User: Which surface of Variovorax muconolactone Delta-isomerase does this nanobody cover?

Target: MQFMLNIDFTMPAHFTPQEALALRGLENAHALALMEQKVLLGIWRVVGRTSNFSLWQAPTLEALHATLSALPMFPFMKIQVTPLIEHPVAAAFAQHHEGGLA

Starting nanobody: QVQLVESGGGLVQAGGSLRLSCAASGRTFSTTYMGWFRQAPGKEREFVAAINVKTGSTYYADSVKGRFTISRDNAKNTVYLQMNSLKPEDTAVYYCAALLISRSGDKPYLIVYWGQGTQVTVSS

This is the structural model for those sequences.
């Protein structure tokens, strides 16, 4: 199953620059690992903000929630989840093209 | 309170290897991650590698992936950083860190404990 997430971050004002840097570095490393595992399929910065839109893959809602809950920055996130299904055009393209990109 | 002592830094030629150690003491049961950060002269401290102390999962900065390996001796509360295929760009002071990421009621918090650092110099 695929999900488009909109993730906003709220860092507490009392974080030192070094604490914020440490947490973001650790979070980025988690995101890289999830991209290698094909759990995080794409991530885009919203122009002018620290928020992102990201495309996720998980077998269930429970698996998605467990993965998100394990992220170092999860306590500082506000997450909107948009569940996705395959579009009929994508299904038709894959059916007519051997080695389709779907 | 957590105390961290790094060791294993030094001078090495490019392509060489070093192994860093970080021994943790004090209230180590509350930590979530142990790891390594580095700071080159005139630059901001940056993430290198971390291990989740409960799950054993490992995480790396893209610049060191495939060259560095973090590991932990659970019995000794010690983490290691095996650094292979070293480049001049890896020259920095390497800091061990212990991170506590938790909640107090509904409020999330972060505590970071730092070691004193160990110098790694990679000559070309």
């Amino acid at each position: 199953m695929q999900f488009m997430l909109n993730i906003d971050f709220t860092m507490p004002a009392h974080f030192t620059p070094q604490e914020a840097l440490a947490l973001r570095g650790l979070e980025n490393a988690h995101a890289l690992a999830l991209m290698e595992q094909k759990v995080l399929l794409g991530i885009w910065r919203v122009v002018g903000r620290t928020s992102n839109f990201s495309l996720w893959q998980a077998p269930t809602l429970e698996a998605l929630h467990a993965t998100l809950s394990a992220l170092p920055m999860f306590p500082f996130m506000k997450i909107q989840v948009t569940p996705l299904i395959e579009h009929p055009v994508a299904a038709a393209f894959a059916q007519h093209h051997e080695g389709g990109l779907a | 309170q957590v105390q961290l002592v790094e060791s294993g830094g030094g001078l090495v030629q490019a392509g060489g290897s070093l192994r860093l150690s970080c021994a943790a003491s004090g209230r180590t049961f509350s930590t979530t991650y142990m790891g390594w950060f580095r700071q080159a002269p005139g630059k901001e401290r940056e993430f290198v590698a971390a291990i989740n102390v409960k799950t054993g999962s490992t995480y790396y900065a893209d610049s060191v992936k495939g060259r560095f390996t973090i590991s932990r001796d659970n019995a000794k509360n010690t983490v290691y950083l095996q650094m292979n295929s070293l480049k001049p760009e890896d020259t920095a002071v390497y800091y061990c860190a212990a991170l506590l990421i938790s909640r107090s009621g509904d409020k999330p918090y972060l505590i970071v404990y730092w070691g004193q650092g160990t110098q790694v110099t990679v000559s070309s």

Expert: It covers a helical face running from the target's E19 to E36, plus the neighboring F15, P72, P75 and F76. Numbering is sequential along each chain, without an antibody scheme. All structures and binding effects here are computed, not measured.

User: The first step makes P108V and L110H in the nanobody's CDR3. P108 rests on the target's P75 and F76, and L110 on F15, E19 and L23. Does this weaken binding?

Expert: Yes, it is predicted to be weaker. V108 holds only P75, while H110 trades E19 for F76. A polar histidine may suit this oily patch poorly, but either substitution could be responsible.

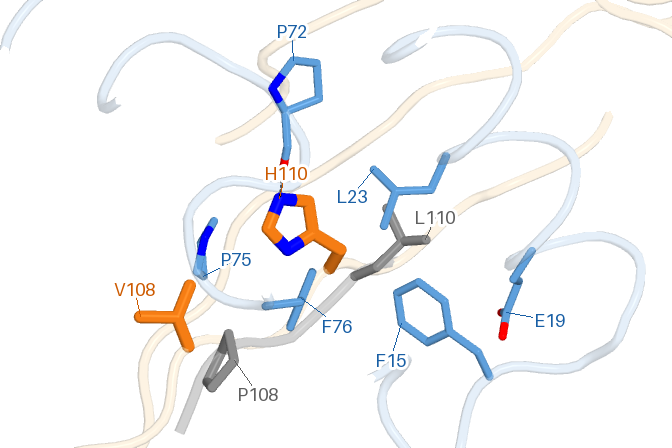
P108V and L110H near the target's F15, L23, P75 and F76, with old side chains gray, new ones orange and target residues blue. Only one of the repeated predictions is pictured each time, with dashes for its possible hydrogen bonds; only those that persist from model to model count as bonds in the text.

User: Next come A50M and Y59Q in CDR2. A50 grazes the target's L26; Y59 lies against A29, H30 and A33 and hydrogen-bonds to H30. Should binding be kept, gained or lost?

Expert: A large loss is expected. M50 meets L26, but Q59 gives up A33, and the nanobody's hydrogen bonds to H30 from positions 59 and 33 both vanish. Losing the ring or crowding position 50 may unsettle this area.

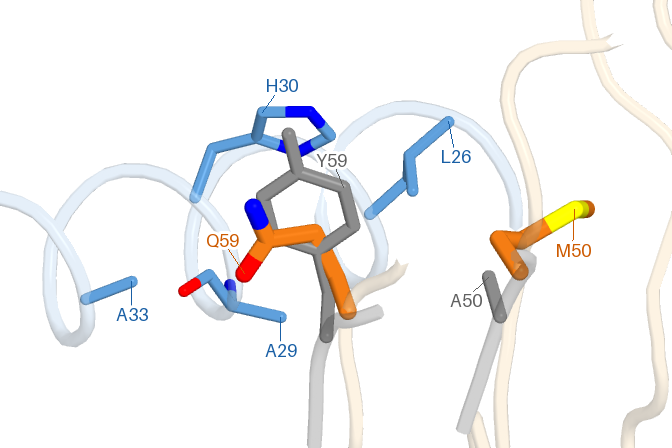
A50M and Y59Q beside the target's L26, A29, H30 and A33.

User: Take Y33F, Y59K and L99N. Y33, in CDR1, contacts the target's L26, H30 and P72; both tyrosines hydrogen-bond to H30; L99, in CDR3, brushes A22 and L26. Is this an improvement?

Expert: No, a large predicted regression, with no reliable docked structure. Removing both hydroxyls and putting an amide beside hydrophobic residues could each contribute.

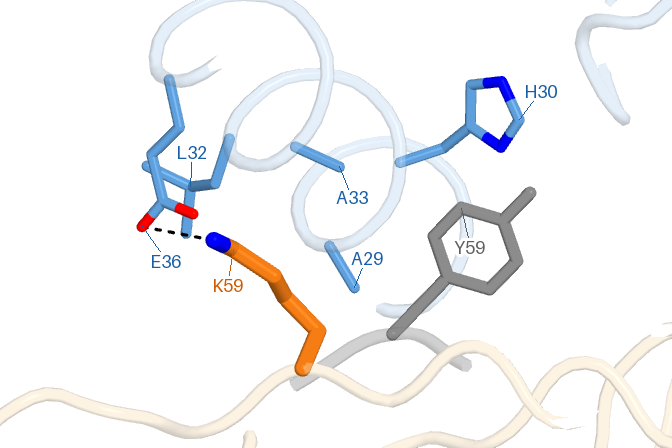
Y59K with the target's A29, H30, L32, A33 and E36.

User: What's the verdict on L99T, Y109P and L110P, all in CDR3? L99 skims the target's A22 and L26, Y109 skims F76, and L110 covers F15, E19 and L23.

Expert: Strongly unfavorable in the predictions, which find no convincing binding arrangement. Consecutive prolines restrict the backbone and might distort the loop.

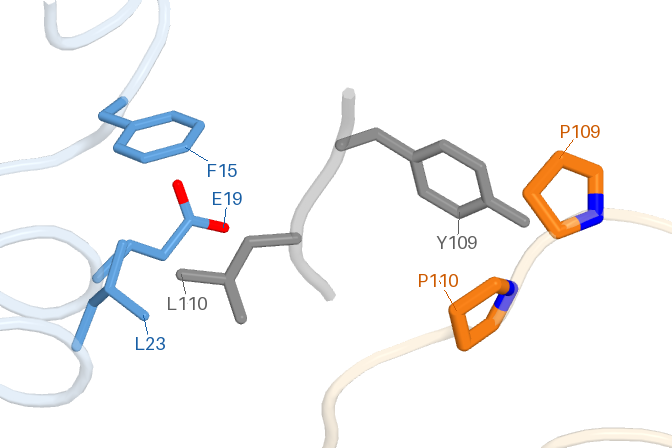
Y109P and L110P overlaid on the earlier design's pose, by the target's F15, E19 and L23.

User: Do L99F, Y109D and V112H push affinity up or down? The first two sites have only those light contacts, while CDR3's V112 sits against the target's E19.

Expert: Down, by prediction. F99 meets A22, D109 hydrogen-bonds to the target's H14, and H112 keeps E19, though the nanobody's L110 loses it. The new bond evidently isn't enough, and the contacts don't single out a cause.

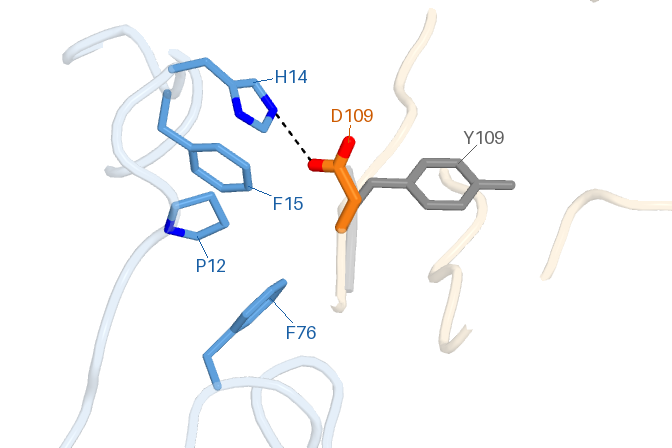
Y109D near the target's P12, H14, F15 and F76.

User: Assess L99I alone, replacing the leucine that hardly reaches the target's A22 and L26.

Expert: It is likely to gain affinity, and this becomes the working design. I99 settles against L26. Isoleucine is similarly hydrophobic but branches nearer the backbone, which probably fits better in this pose.

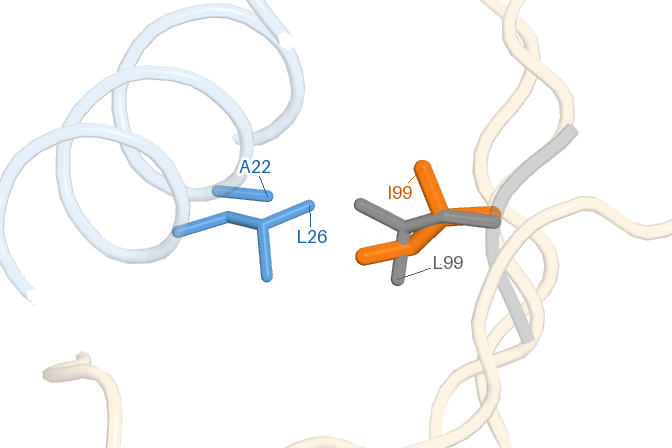
L99I beside the target's A22 and L26.

User: Do Y59P and L110Q weaken the working design? Y59 spans the target's A29, H30 and A33, and L110 spans F15, E19 and L23.

Expert: Yes, predicted binding is far weaker. P59 loses A33 and the hydrogen bond to H30. Q110 keeps F15 and L23 and bonds to E19's backbone, and the nanobody's V112 and W114 add contacts. These gains seemingly cannot offset proline in a strand, an amide in a hydrophobic patch, or both.

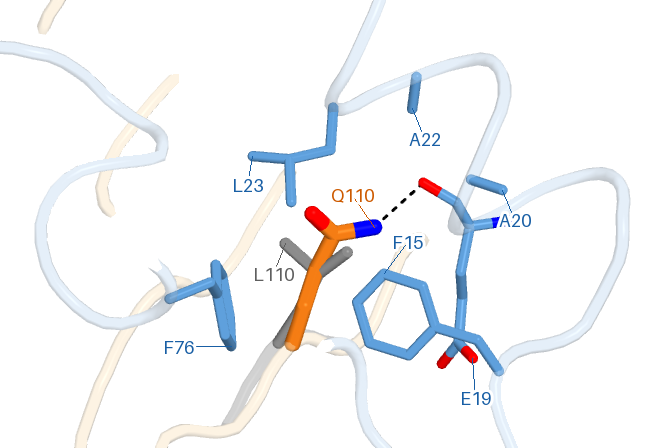
L110Q among the target's F15, E19, L23 and F76.

User: Y33P replaces the tyrosine that touches the target's L26 and P72 and hydrogen-bonds to H30. Is binding kept, gained or lost?

Expert: A heavy loss is predicted. P33 retains L26 and P72 but leaves H30, and the nanobody shifts. Its F37, R45 and N52 gain contacts, while its F47, K65 and I101 come off L26, E36 and P72, respectively. Proline's inability to donate a hydrogen bond and its rigid backbone may both matter.

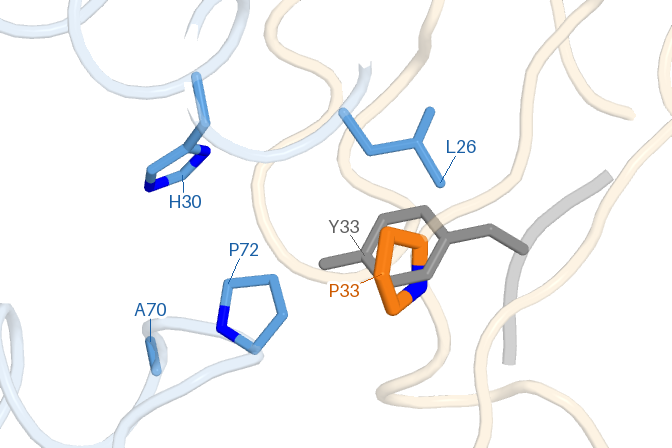
Y33P with the target's L26, H30, A70 and P72.

User: Are Y59E, L110I and V112E an improvement? Y59 lies along the target's A29, H30 and A33, L110 covers F15, E19 and L23, and V112 touches E19.

Expert: No, a severe predicted regression, without a trustworthy pose. The new glutamates could be repelled by the target's E19 and E36, although this step cannot separate the substitutions.

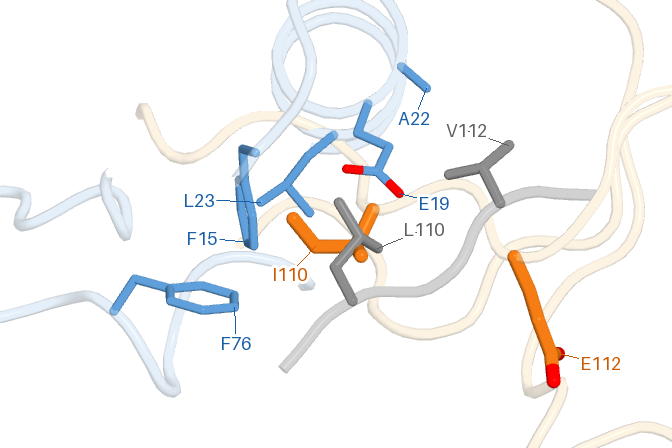
L110I and V112E overlaid on the earlier design's pose, near the target's F15, E19, L23 and F76.

User: What's the verdict on Y33S, L100H and L110M? Y33 holds the target's L26, H30 and P72, CDR3's L100 has no lasting contact, and L110 holds F15, E19 and L23.

Expert: Favorable: predicted binding is stronger, and all three join the working design. S33 keeps the hydrogen bond to H30, H100 makes no steady contact, and M110 touches F15, L23, M73 and F76. The pose shifts, bringing the framework's F37 onto G25 and L26 and its R45 onto L21, while the nanobody's Y59 leaves H30. Small serine may permit this seating and flexible methionine may fill the hydrophobic patch, but neither is tested alone.

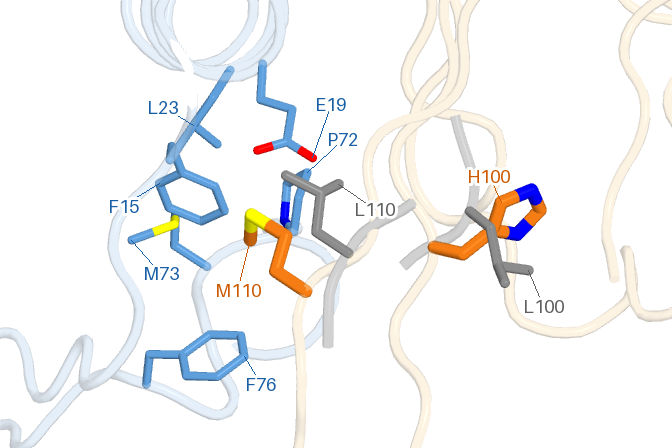
L100H and L110M, with the target's F15, L23, M73 and F76.

User: Do T32N and I99L move affinity up or down? T32, in CDR1, rests on the target's P72, and I99 now contacts L23, L26 and P72.

Expert: Up, in the predictions, so both are carried forward. N32 only grazes P72, and L99 keeps the same partners. The nanobody's V112 gains F15 and its M110 loses M73. These contacts don't explain the gain, though the shifted pose may have changed which shape suits position 99.

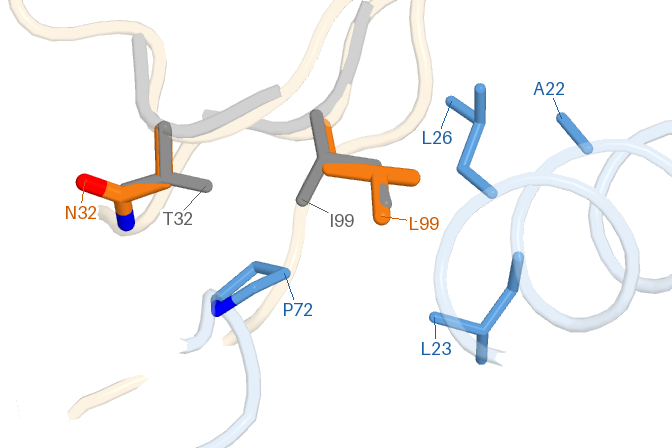
T32N and I99L near the target's A22, L23, L26 and P72.

User: Assess M34R, A50W and L99Y. CDR1's M34 brushes the target's L26, A50 brushes L26, A29 and H30, and L99 nestles against L23, L26 and P72.

Expert: This variant is likely to lose much affinity, and no dependable complex emerges. Larger side chains may overcrowd the area around L26, and arginine could disturb the nanobody's core, where position 34 usually points.

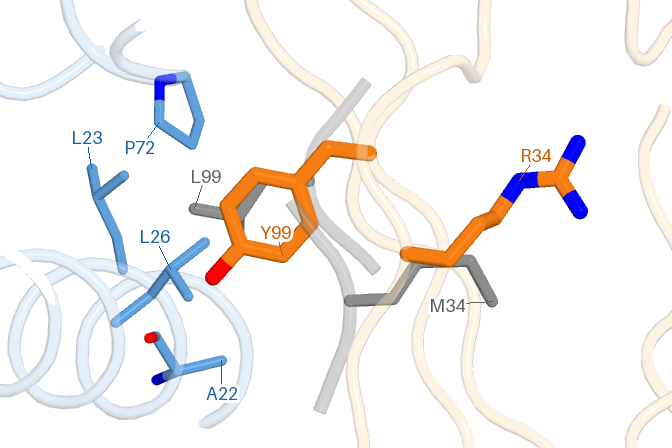
M34R and L99Y by the target's A22, L23, L26 and P72.

User: Y109L replaces a tyrosine in slight contact with the target's F76. Does it weaken binding?

Expert: No, predicted binding is about the same, and the working design keeps Y109. Leucine also just skims F76, suggesting that this side chain contributes little.

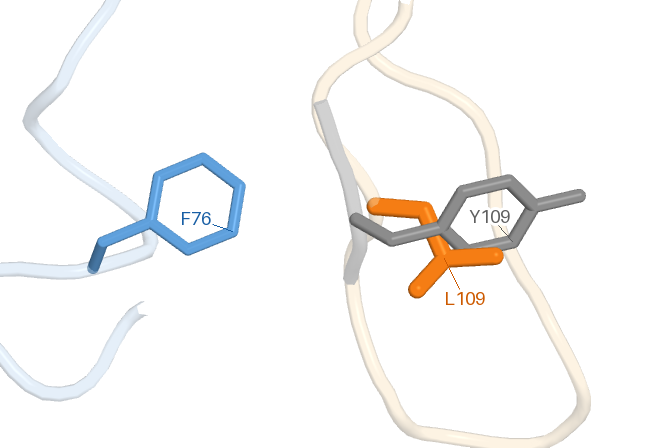
Y109L beside the target's F76.

User: Now combine N32A, S33F and Y109L. N32 grazes the target's P72, S33 touches P72 and hydrogen-bonds to H30, and Y109 grazes F76. Is binding kept, gained or lost?

Expert: A large loss is expected. A32 has no stable contact, L109 still grazes F76, and F33 meets L26, H30 and P72 without the hydrogen bond. The pose shifts: the nanobody's Y59 regains H30, but its F37 leaves L21, G25 and L26. Since Y109L alone changes little, the CDR1 pair is the likelier cause, perhaps because the ring displaces the framework.

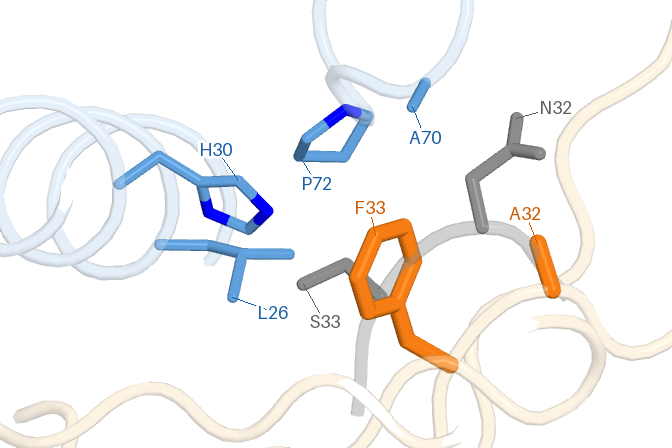
N32A and S33F with the target's L26, H30, A70 and P72.

User: Is N52L an improvement? This CDR2 asparagine hydrogen-bonds to the backbone of the target's A70.

Expert: No, a large predicted regression. L52 lies against A29 and H30 instead. The nanobody's I101 gains P72, but its S33 loses P72 and its F37 loses G25 and L26. Leucine's side chain cannot hydrogen-bond, so the asparagine probably helps anchor this pose.

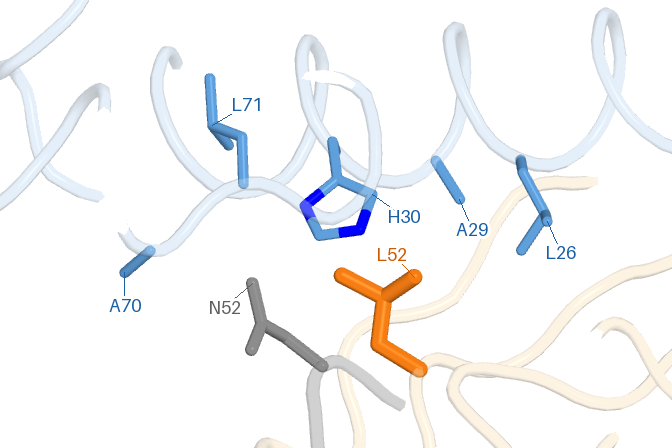
N52L near the target's A29, H30, A70 and L71.

User: What's the verdict on S33Y and K54A? S33 bonds to the target's H30 and touches P72, while CDR2's K54 leans on A70.

Expert: Very unfavorable, by prediction. Y33 reaches L26, H30 and P72 and keeps the hydrogen bond, while A54 loses A70. The pose shifts, and the nanobody's F37 again leaves L21, G25 and L26. The resemblance to S33F suggests that bulk at position 33 interferes, though K54A may share the blame.

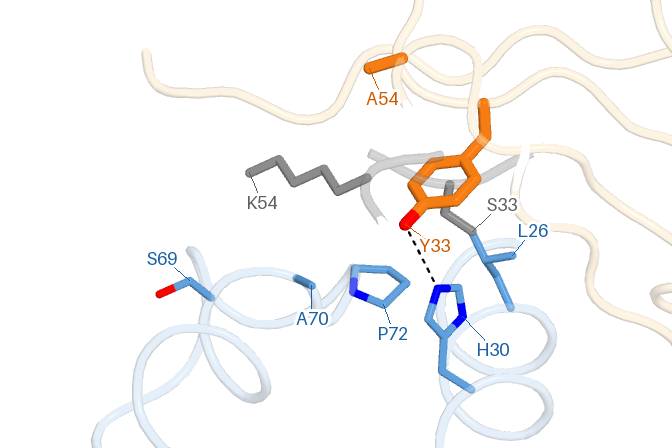
S33Y and K54A beside the target's L26, H30, A70 and P72.

User: Which design comes out best, and what does this target want?

Expert: The best carries T32N, Y33S, L100H and L110M, with position 99 back at leucine. It is predicted to bind far better than the start, with a confidently modelled interface.

Final nanobody: QVQLVESGGGLVQAGGSLRLSCAASGRTFSTNSMGWFRQAPGKEREFVAAINVKTGSTYYADSVKGRFTISRDNAKNTVYLQMNSLKPEDTAVYYCAALHISRSGDKPYMIVYWGQGTQVTVSS

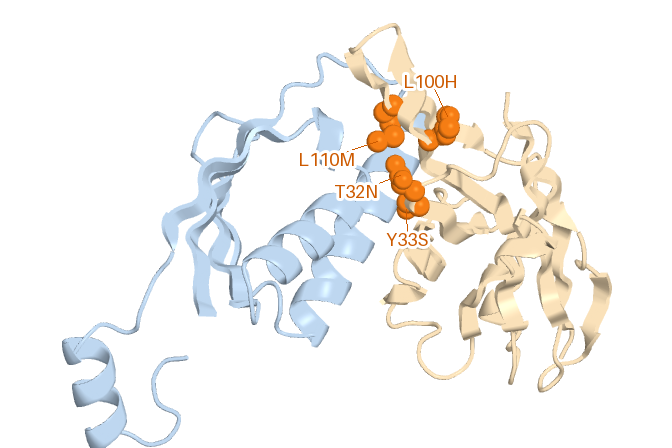
The whole final complex, with the target pale blue, the nanobody pale orange and side chains that differ from the start as orange spheres.

The predictions favor hydrophobic coverage held in place by polar anchors. In CDR3, an aliphatic residue at 99 meets the target's L23, L26 and P72; M110 spreads over M11, F15, L23, P72 and F76; I101 and P108 cover P75 and F76; and V112 meets F15 and E19. The framework's aromatic F37, F47 and W114 line the helix from Q18 to A29, and CDR2's Y59 continues to E36.

The anchors pair the nanobody's S33 with H30, N52 with A70's backbone, S57 with Q37 and K65 with E36. Position 33 appears to want a small hydrogen-bonding side chain in this pose, while 109 accepts tyrosine or leucine.

The predictions argue against proline at 33 and leucine at 52. Less certainly, because these come in combinations, they disfavor replacing Y59, bulk at 33, 50 or 99, polar residues at 99 or 110, consecutive prolines in CDR3, and acidic side chains facing the target's glutamates.